Side-chain edits in a minibinder against a DUF3224 domain-containing protein

The target is a DUF3224 domain-containing protein from Pseudomonadota.

Target sequence: MHATGHFDVKVTPQTPDNPQARASGLARLSLDKQFHGDLDATSQGEMLAAGDGTTSGAYVALEKVTGKLHGRSGTFVLVHRALMVDGTPQEWTVVVVPGSGTGELAGLAGTMTITIAGGKHSYDLGYALPAR

Starting binder sequence: SLSLEEELRELNIAFYAASPTGNAKDLVKMAFEIMDKFEGKIDEEFYEKYKEELREELEKVDENNEKELEEFKKFAFKVFRKFLEDVEEYHRQQ

Co-folded model of the target and the binder:
Amino acid sequence: MHATGHFDVKVTPQTPDNPQARASGLARLSLDKQFHGDLDATSQGEMLAAGDGTTSGAYVALEKVTGKLHGRSGTFVLVHRALMVDGTPQEWTVVVVPGSGTGELAGLAGTMTITIAGGKHSYDLGYALPAR
Amino acid sequence: SLSLEEELRELNIAFYAASPTGNAKDLVKMAFEIMDKFEGKIDEEFYEKYKEELREELEKVDENNEKELEEFKKFAFKVFRKFLEDVEEYHRQQ
């Protein structure tokens, strides 16, 4: 099945608050999203980032999504990974964390594709739910 | 706590990491929120110049044009990095 729509996102840098975070030198950011369309939900998450501060780097993120997927209520977690090469993401993956679904979304599996066009962040979540 | 140099480096990495997921408006908003924290810690003419450069280019970019949006993001990142470098230079002169 495929769920499509768009989302709004706010990304906010965070100050490290423990010795390992300070020692690593990784940038930390918070994520806040509002999904619209077939996924009618909000999410909160965190990102860690590394790079040369110019053209190359990497980020990972986890975000908890809460709301309705095609009218089914529950939560699930998305994991993001991307490499940045020359200002462009490569190997950008967004996957439902196995076992993270709750409520009517228990057993949810899927992969999300995100595109940015016309100032909008569009998503296509290809997903499956277990047979009843 | 972080030294100023560590803080500026981490902010640069964070802004760069956010650029592929943001639209032009949101990236400029993030840049301004960060820049505002350094008002008085950079030469006032540079402070105003960098903000005006971002504002002017934001008004010109066609967000429906993927290449213009990508070029805007590269421009915004370059301006933001120059801002941070000037904050660091201002600090060294104190």

However plausible they look, all structures and binding effects described here are computed predictions, not measurements.

1. The starting binder serves as the reference until a variant outperforms it. The first edit puts valine in place of its Arg9, a helix 1 residue that hydrogen-bonds to the backbone of target Gly25. This is predicted to impair binding, and the variant cannot be placed reliably on the target. Valine's side chain cannot donate a hydrogen bond and is less suited to a helix, so either property could be responsible.

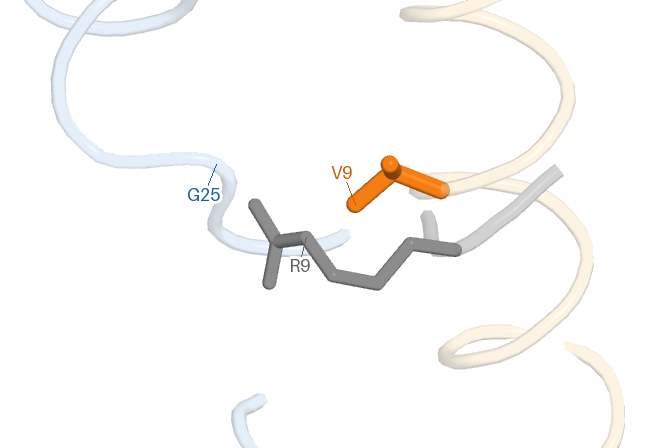
Valine (orange) in place of binder Arg9 (gray), with target Gly25 (blue). The close-ups each come from a single predicted structure, whose polar contacts are dashed; the description keeps to bonds found in a majority of the models.

2. This variant has glutamine in place of Ala14, whose methyl group rests against target Pro13 and Leu29 from helix 1. The edit is expected to reduce affinity. No trustworthy bound arrangement emerges, but a long, polar side chain is probably a poor fit for this snug, nonpolar spot.

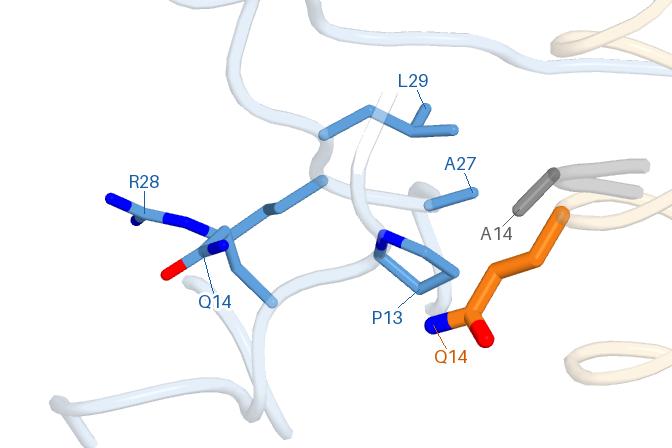
Glutamine in place of binder Ala14, near target Pro13, Ala27 and Leu29.

3. In helix 4, glycine goes in place of Lys73, which has no persistent contact with the target. The edit is predicted to be harmful, and the binder's placement becomes uncertain. The contacts offer no explanation, although glycine's flexibility may destabilize the helix.

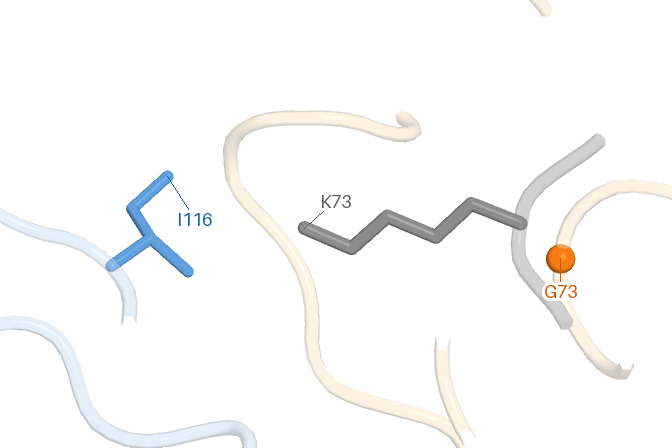
Glycine in place of binder Lys73, with target Ile116.

4. Next comes glycine in place of Tyr16 in helix 1. The tyrosine lies against target Thr54, Thr55, Ser56, Met84 and Gly87, and hydrogen-bonds to the backbones of Thr55 and Gly87. Its removal is predicted to be harmless, though without benefit, so the reference stays. Gly16 makes no lasting contact, and binder Pro20 loses touch with target Pro89. These losses do not explain the neutral result, a reminder that a well-connected residue need not be indispensable.

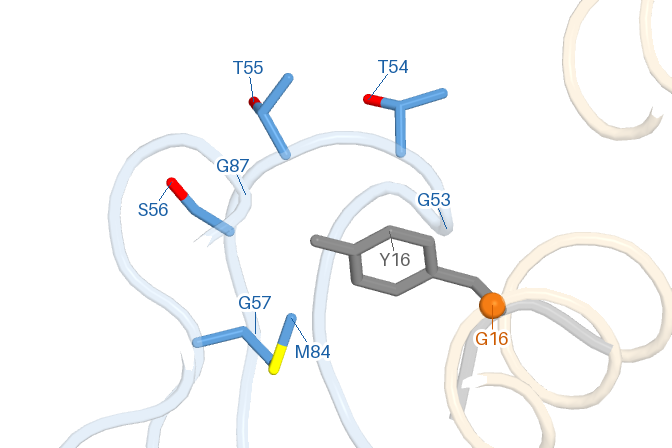
Glycine in place of binder Tyr16, near target Thr54, Thr55, Ser56, Met84 and Gly87.

5. Near the end of helix 1, the binder receives valine in place of Pro20, which touches target Met84 and Pro89. The edit is predicted to improve binding greatly, and this variant becomes the reference. Val20 touches the same residues, so new partners do not account for the gain. A plausible reason is that valine keeps a compact nonpolar surface while supplying the backbone amide hydrogen that proline lacks, allowing a more regular helical turn.

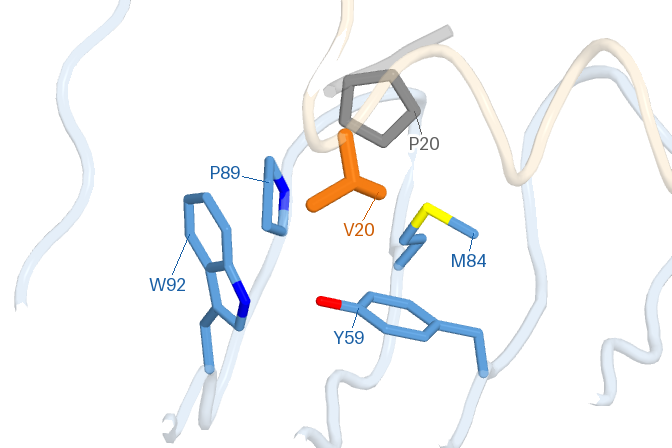
Valine in place of binder Pro20, near target Tyr59, Met84, Pro89 and Trp92.

6. The edit here is threonine in place of Ile13, which extends from helix 1 onto target Ala27, Ala49 and Ala50. It is expected to reduce affinity and is not kept. Thr13 reaches the same alanines, while binder Glu33 loses a salt bridge to target Lys10. Threonine is branched like isoleucine but smaller and polar, so it probably covers this hydrophobic patch less well.

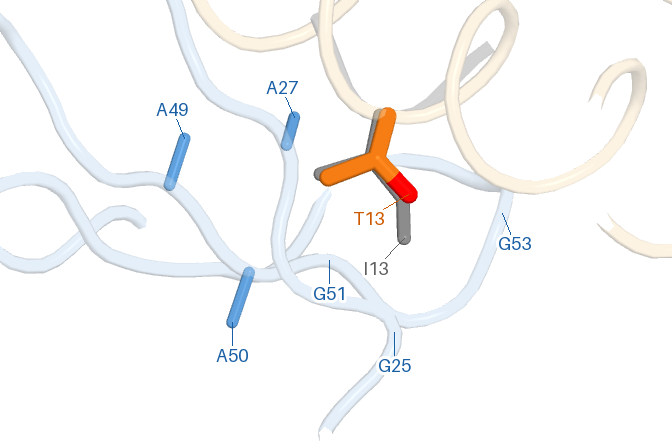
Threonine in place of binder Ile13, near target Ala27, Ala49 and Ala50.

7. This variant carries leucine in place of Glu10, a helix 1 residue lying against target Gly25. The edit is expected to enhance affinity, and it joins Val20 in the reference. Leu10 retains that contact and adds target Pro16 and Leu26, while binder Val20 now reaches target Thr88. These nonpolar loop residues around position 10 likely suit leucine better than a carboxylate, which is costly to withdraw from water.

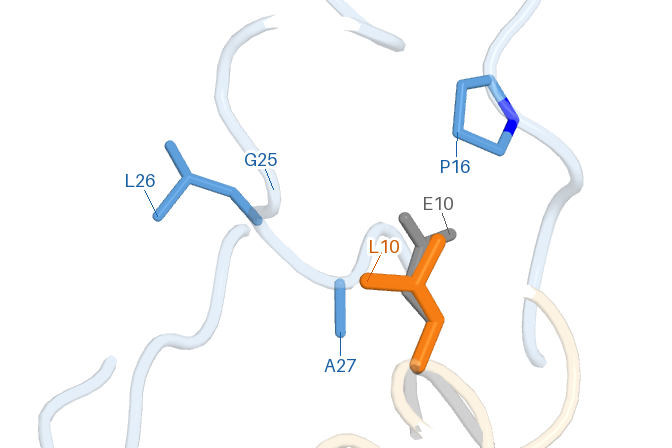
Leucine in place of binder Glu10, near target Pro16, Gly25 and Leu26.

8. Methionine goes in place of Asn12, which sits in helix 1, touches target Gly53 and hydrogen-bonds to its backbone. This is predicted to impair binding, so asparagine stays. Met12 still touches the glycine but makes no hydrogen bond. Binder Tyr16 gains contact with that glycine, while binder Ala17 loses target Met84 and binder Val20 loses target Gly87 and Thr88. The short amide may help seat the helix in this reference.

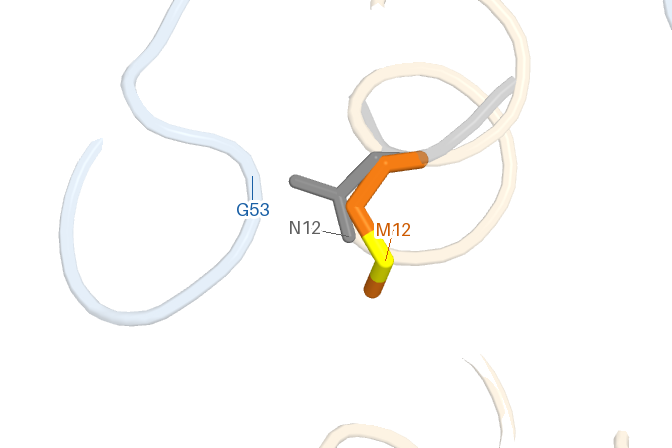
Methionine in place of binder Asn12, beside target Gly53.

9. Threonine in place of Ile13 returns, now in a reference containing Leu10, where the isoleucine still covers target Ala27, Ala49 and Ala50. Again the edit is predicted to be harmful. Thr13 keeps those neighbors, but binder Asn12 loses its hydrogen bond to target Gly53. Binder Tyr16 trades packing against target Thr55 for Gly53, and binder Val20 leaves target Thr88. A penalty in both backgrounds supports the idea that the alanine patch prefers a nonpolar partner.

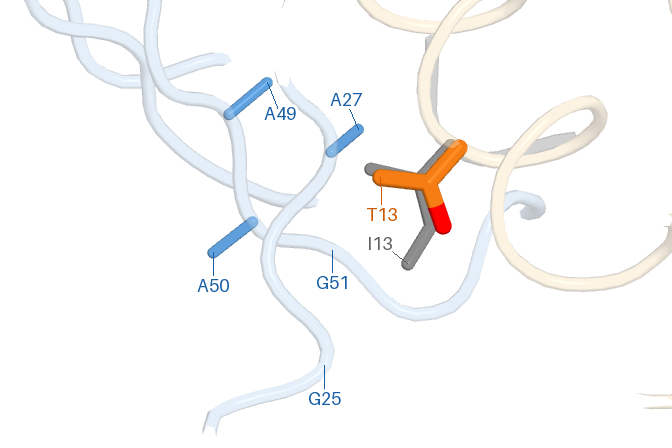
Threonine in place of binder Ile13, near target Gly25, Ala27, Ala49 and Ala50.

10. In helix 2, the variant has leucine in place of Met30, which leans on target Pro13. The edit is predicted to be harmless but no improvement, and is not carried forward. Leu30 meets the same proline, suggesting that either hydrophobic side chain can do the job. A close approach between the like charges of binder Lys29 and target Lys10 disappears without evident benefit.

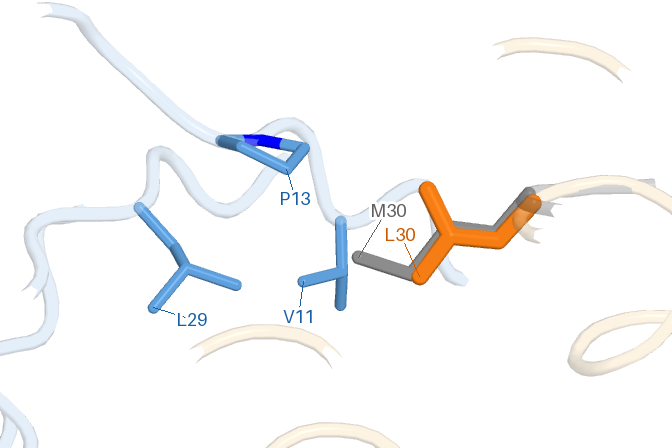
Leucine in place of binder Met30, near target Val11, Pro13 and Leu29.

11. At the end of helix 1, alanine goes in place of Thr21. The threonine contacts target Tyr59 and Trp92, and its backbone hydrogen-bonds to target His121. The edit is expected to reduce affinity. Ala21 preserves the hydrogen bond and the tryptophan contact but falls short of the tyrosine, while binder Tyr16 picks up target Gly53. A methyl group probably covers too little of this aromatic surface.

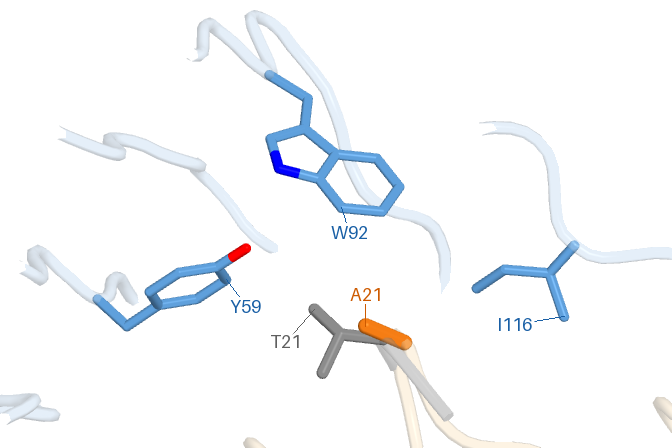
Alanine in place of binder Thr21, near target Tyr59, Trp92 and Ile116.

12. This variant places tyrosine in place of Asn64, a binder loop residue hydrogen-bonded to the backbone of target Gly118. Predicted binding is about the same, and the reference stands. Tyr64 finds no stable partner, and binder Glu63 lets go of target Gly118 and Gly119. Binder Glu66 may compensate by touching target Ala117 and hydrogen-bonding to the Gly118 backbone. Binder Tyr16 also gains contact with target Gly53.

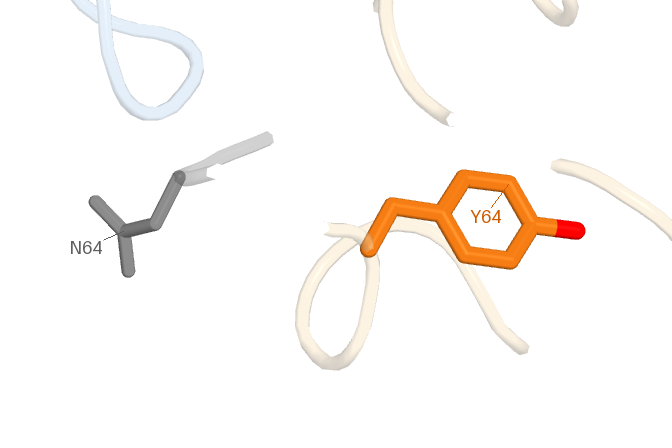
Tyrosine in place of binder Asn64, with the reference binder overlaid on the variant's pose.

13. Two edits come together: valine in place of Leu10 and histidine in place of Thr21. The leucine contacts target Pro16, Gly25 and Leu26; the threonine contacts target Tyr59 and Trp92 and, through its backbone, His121. The pair is predicted to impair binding severely. Val10 reaches only target Gly25 and Ala27, whereas His21 keeps threonine's partners and adds a hydrogen bond to Tyr59. Binder Val20 loses target Gly87 and Thr88, and binder Glu63 loses its backbone hydrogen bond with target Gly118. Shorter reach at position 10 or burial of a polar ring at 21 could be costly, but their effects cannot be separated.

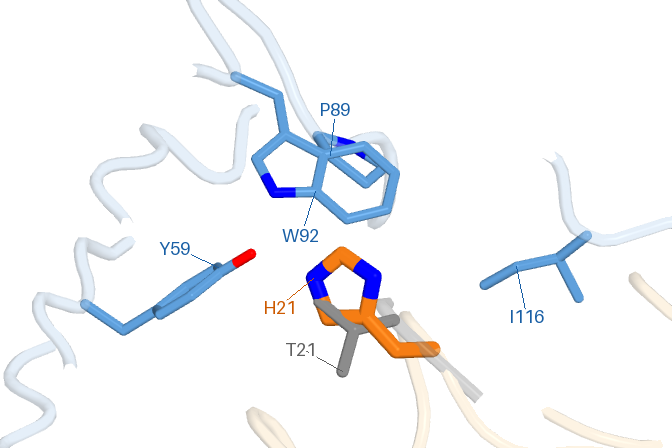
Histidine in place of binder Thr21, near target Tyr59, Pro89, Trp92 and Ile116.

14. Methionine goes in place of Ala14, the helix 1 residue against target Pro13 and Leu29. This is expected to reduce affinity sharply. The binder shifts on the target, leaving Met14 without a consistent contact. Binder Leu10, Leu11 and Ile13 lose target Gly25, Pro13 and Ala50, respectively. Since both polar glutamine and nonpolar methionine fare poorly here, size is the likely problem.

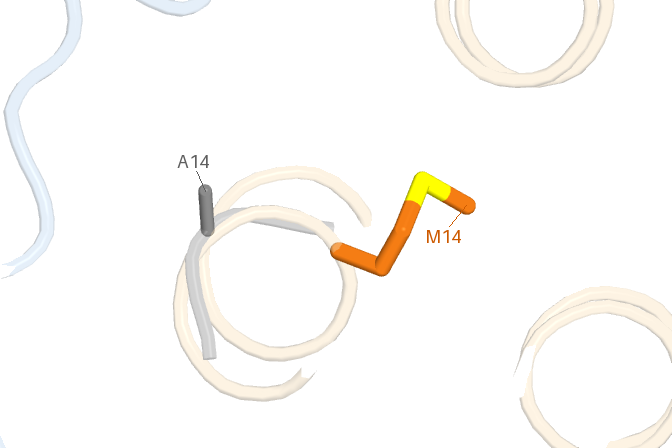
Methionine in place of binder Ala14, with the reference binder overlaid on the variant's pose.

15. In helix 4, the edit is valine in place of Phe77, whose ring lies against target Gly53 and Thr54. It is predicted to be helpful and enters the reference. Val77 only grazes those residues, but binder Tyr16 and Arg81 now contact Gly53 and Thr54, respectively. Binder Lys74 forms a salt bridge with target Asp86, although binder Asn12 loses its hydrogen bond to target Gly53. Removing the bulky ring may let neighboring side chains settle against the target's loops, outweighing that loss.

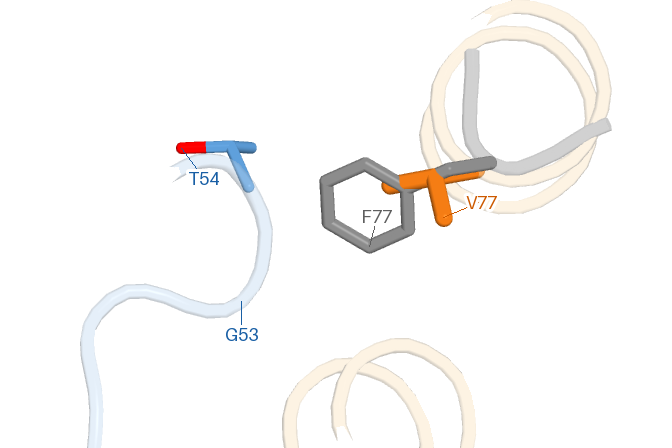
Valine in place of binder Phe77, near target Gly53 and Thr54.

16. This variant combines glutamate in place of Arg9 with methionine in place of Ile13. The arginine hydrogen-bonds to the backbone of target Gly25, and the isoleucine covers target Ala27, Ala49 and Ala50. Together the edits are predicted to be very harmful, and no dependable pose results. Glutamate cannot replace arginine as a hydrogen-bond donor, and methionine may have an unsuitable shape for the alanine patch. Neither edit is tested alone, so the blame cannot be assigned.

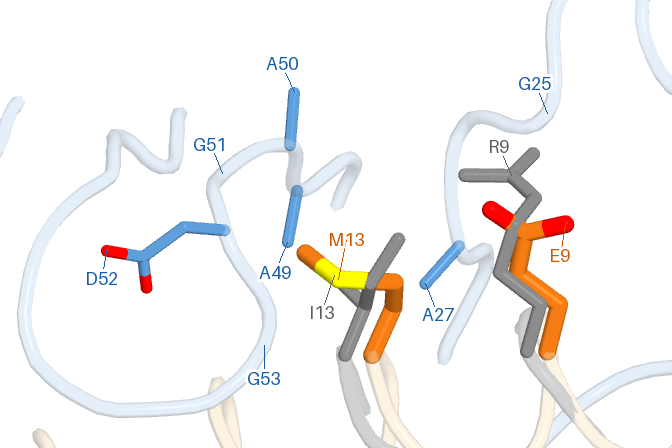
Glutamate in place of binder Arg9 and methionine in place of binder Ile13, near target Gly25, Ala27, Ala49 and Ala50.

17. Leucine goes in place of Thr21, which in the current reference touches target Tyr59 and hydrogen-bonds through its backbone to target His121. Affinity is expected to stay about level, so the reference is unchanged. Leu21 keeps these interactions and adds target Met47 and Trp92. The site appears to accommodate a larger hydrophobic residue, though the extra contacts alone bring no clear advantage.

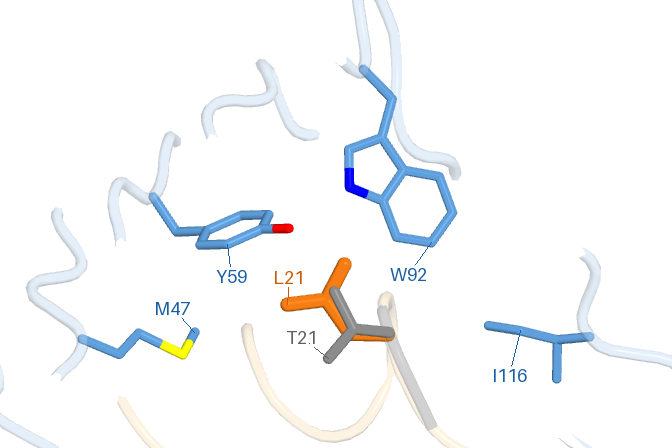
Leucine in place of binder Thr21, near target Met47, Tyr59 and Trp92.

18. Leucine in place of Thr21 is now paired with leucine in place of Gly22. The threonine meets target Tyr59 and His121 as before, while the glycine, in the loop after helix 1, only brushes target Ile116 and His121. The combination is predicted to improve binding, and both edits pass into the reference. Leu21 again contacts target Met47, Tyr59 and Trp92, and Leu22 lies on target Val9 and Val11. Binder Ala18 gains target Val11, and the backbone of binder Asn23 hydrogen-bonds to target His121. Binder Val20 exchanges target Gly87 and Thr88 for Trp92, and binder Ala17 loosens from target Met84. Comparison with variant 17 points to Leu22, probably because it covers the nonpolar valines, though whether it needs Leu21 is untested.

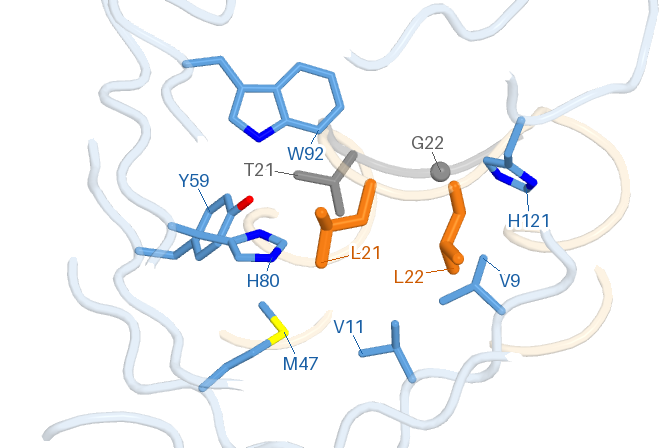
Leucines in place of binder Thr21 and Gly22, near target Val9, Val11, Met47, Tyr59, Trp92 and His121.

19. This variant has valine in place of Ala17, a helix 1 residue in only glancing contact with target Ala49, Tyr59 and Met84. The edit is predicted to be harmless, with no clear gain, and is not kept. Val17 sits firmly against those residues, binder Val20 regains target Gly87 and Thr88, and binder Leu21 reaches target Met84. However, binder Ala18, Val20 and Leu21 lose target Val11, Trp92 and Met47, respectively, so the gains and losses may cancel.

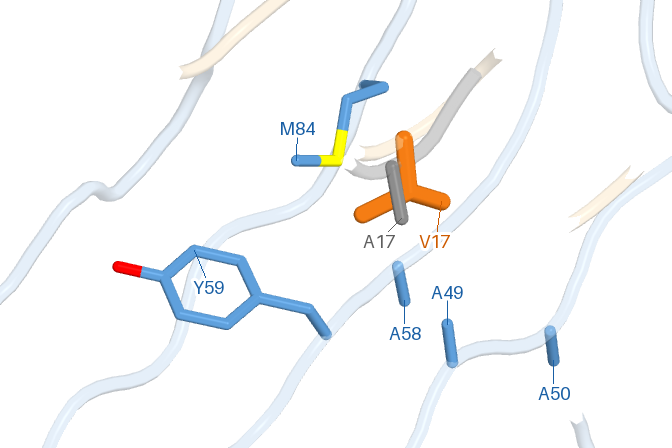
Valine in place of binder Ala17, near target Ala49, Tyr59 and Met84.

The best design overall is variant 18, which differs from the start by Leu10, Val20, Leu21, Leu22 and Val77. Its interface is modelled with confidence, and it is predicted to bind far better than the starting binder.

Final binder sequence: SLSLEEELRLLNIAFYAASVLLNAKDLVKMAFEIMDKFEGKIDEEFYEKYKEELREELEKVDENNEKELEEFKKFAVKVFRKFLEDVEEYHRQQ

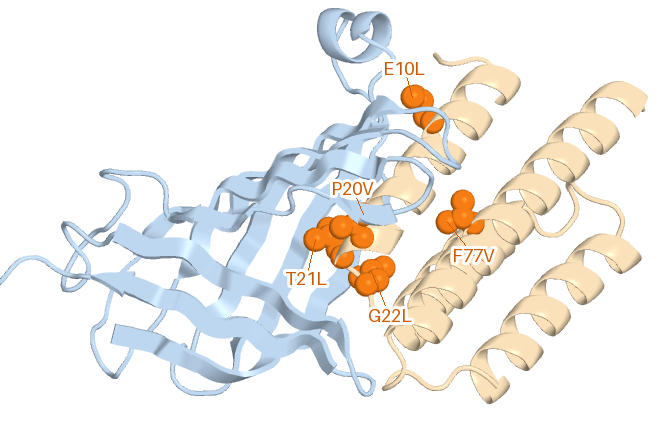
The whole final complex, with the target pale blue, the binder pale orange and the side chains that differ from the start as orange spheres.

Against this target, the predictions favor a binder whose first helix and following loop present a nonpolar face of well-matched sizes. They favor leucine at position 10 against target Pro16 and Leu26, isoleucine at 13 on the target's alanine patch, and a small alanine at 14 beside target Pro13 and Leu29. Valine in place of Pro20, against target Met84 and Pro89, gives the largest predicted gain. Position 21 accepts threonine or leucine, both of which reach target Tyr59, and with Leu21 present a leucine at 22 usefully covers target Val9 and Val11.

Around that face, the predictions favor keeping binder Arg9 and Asn12, which can hydrogen-bond to the target's loop backbone, and prefer valine to phenylalanine at 77. Binder positions 16, 17, 30 and 64 each tolerate the one replacement tried. The edits to avoid are long side chains at 14, threonine at 13, alanine at 21, valine at 9, methionine at 12 and glycine at 73, where even a residue without a steady target contact appears to matter. Val10 with His21 and Glu9 with Met13 are strongly disfavored as pairs.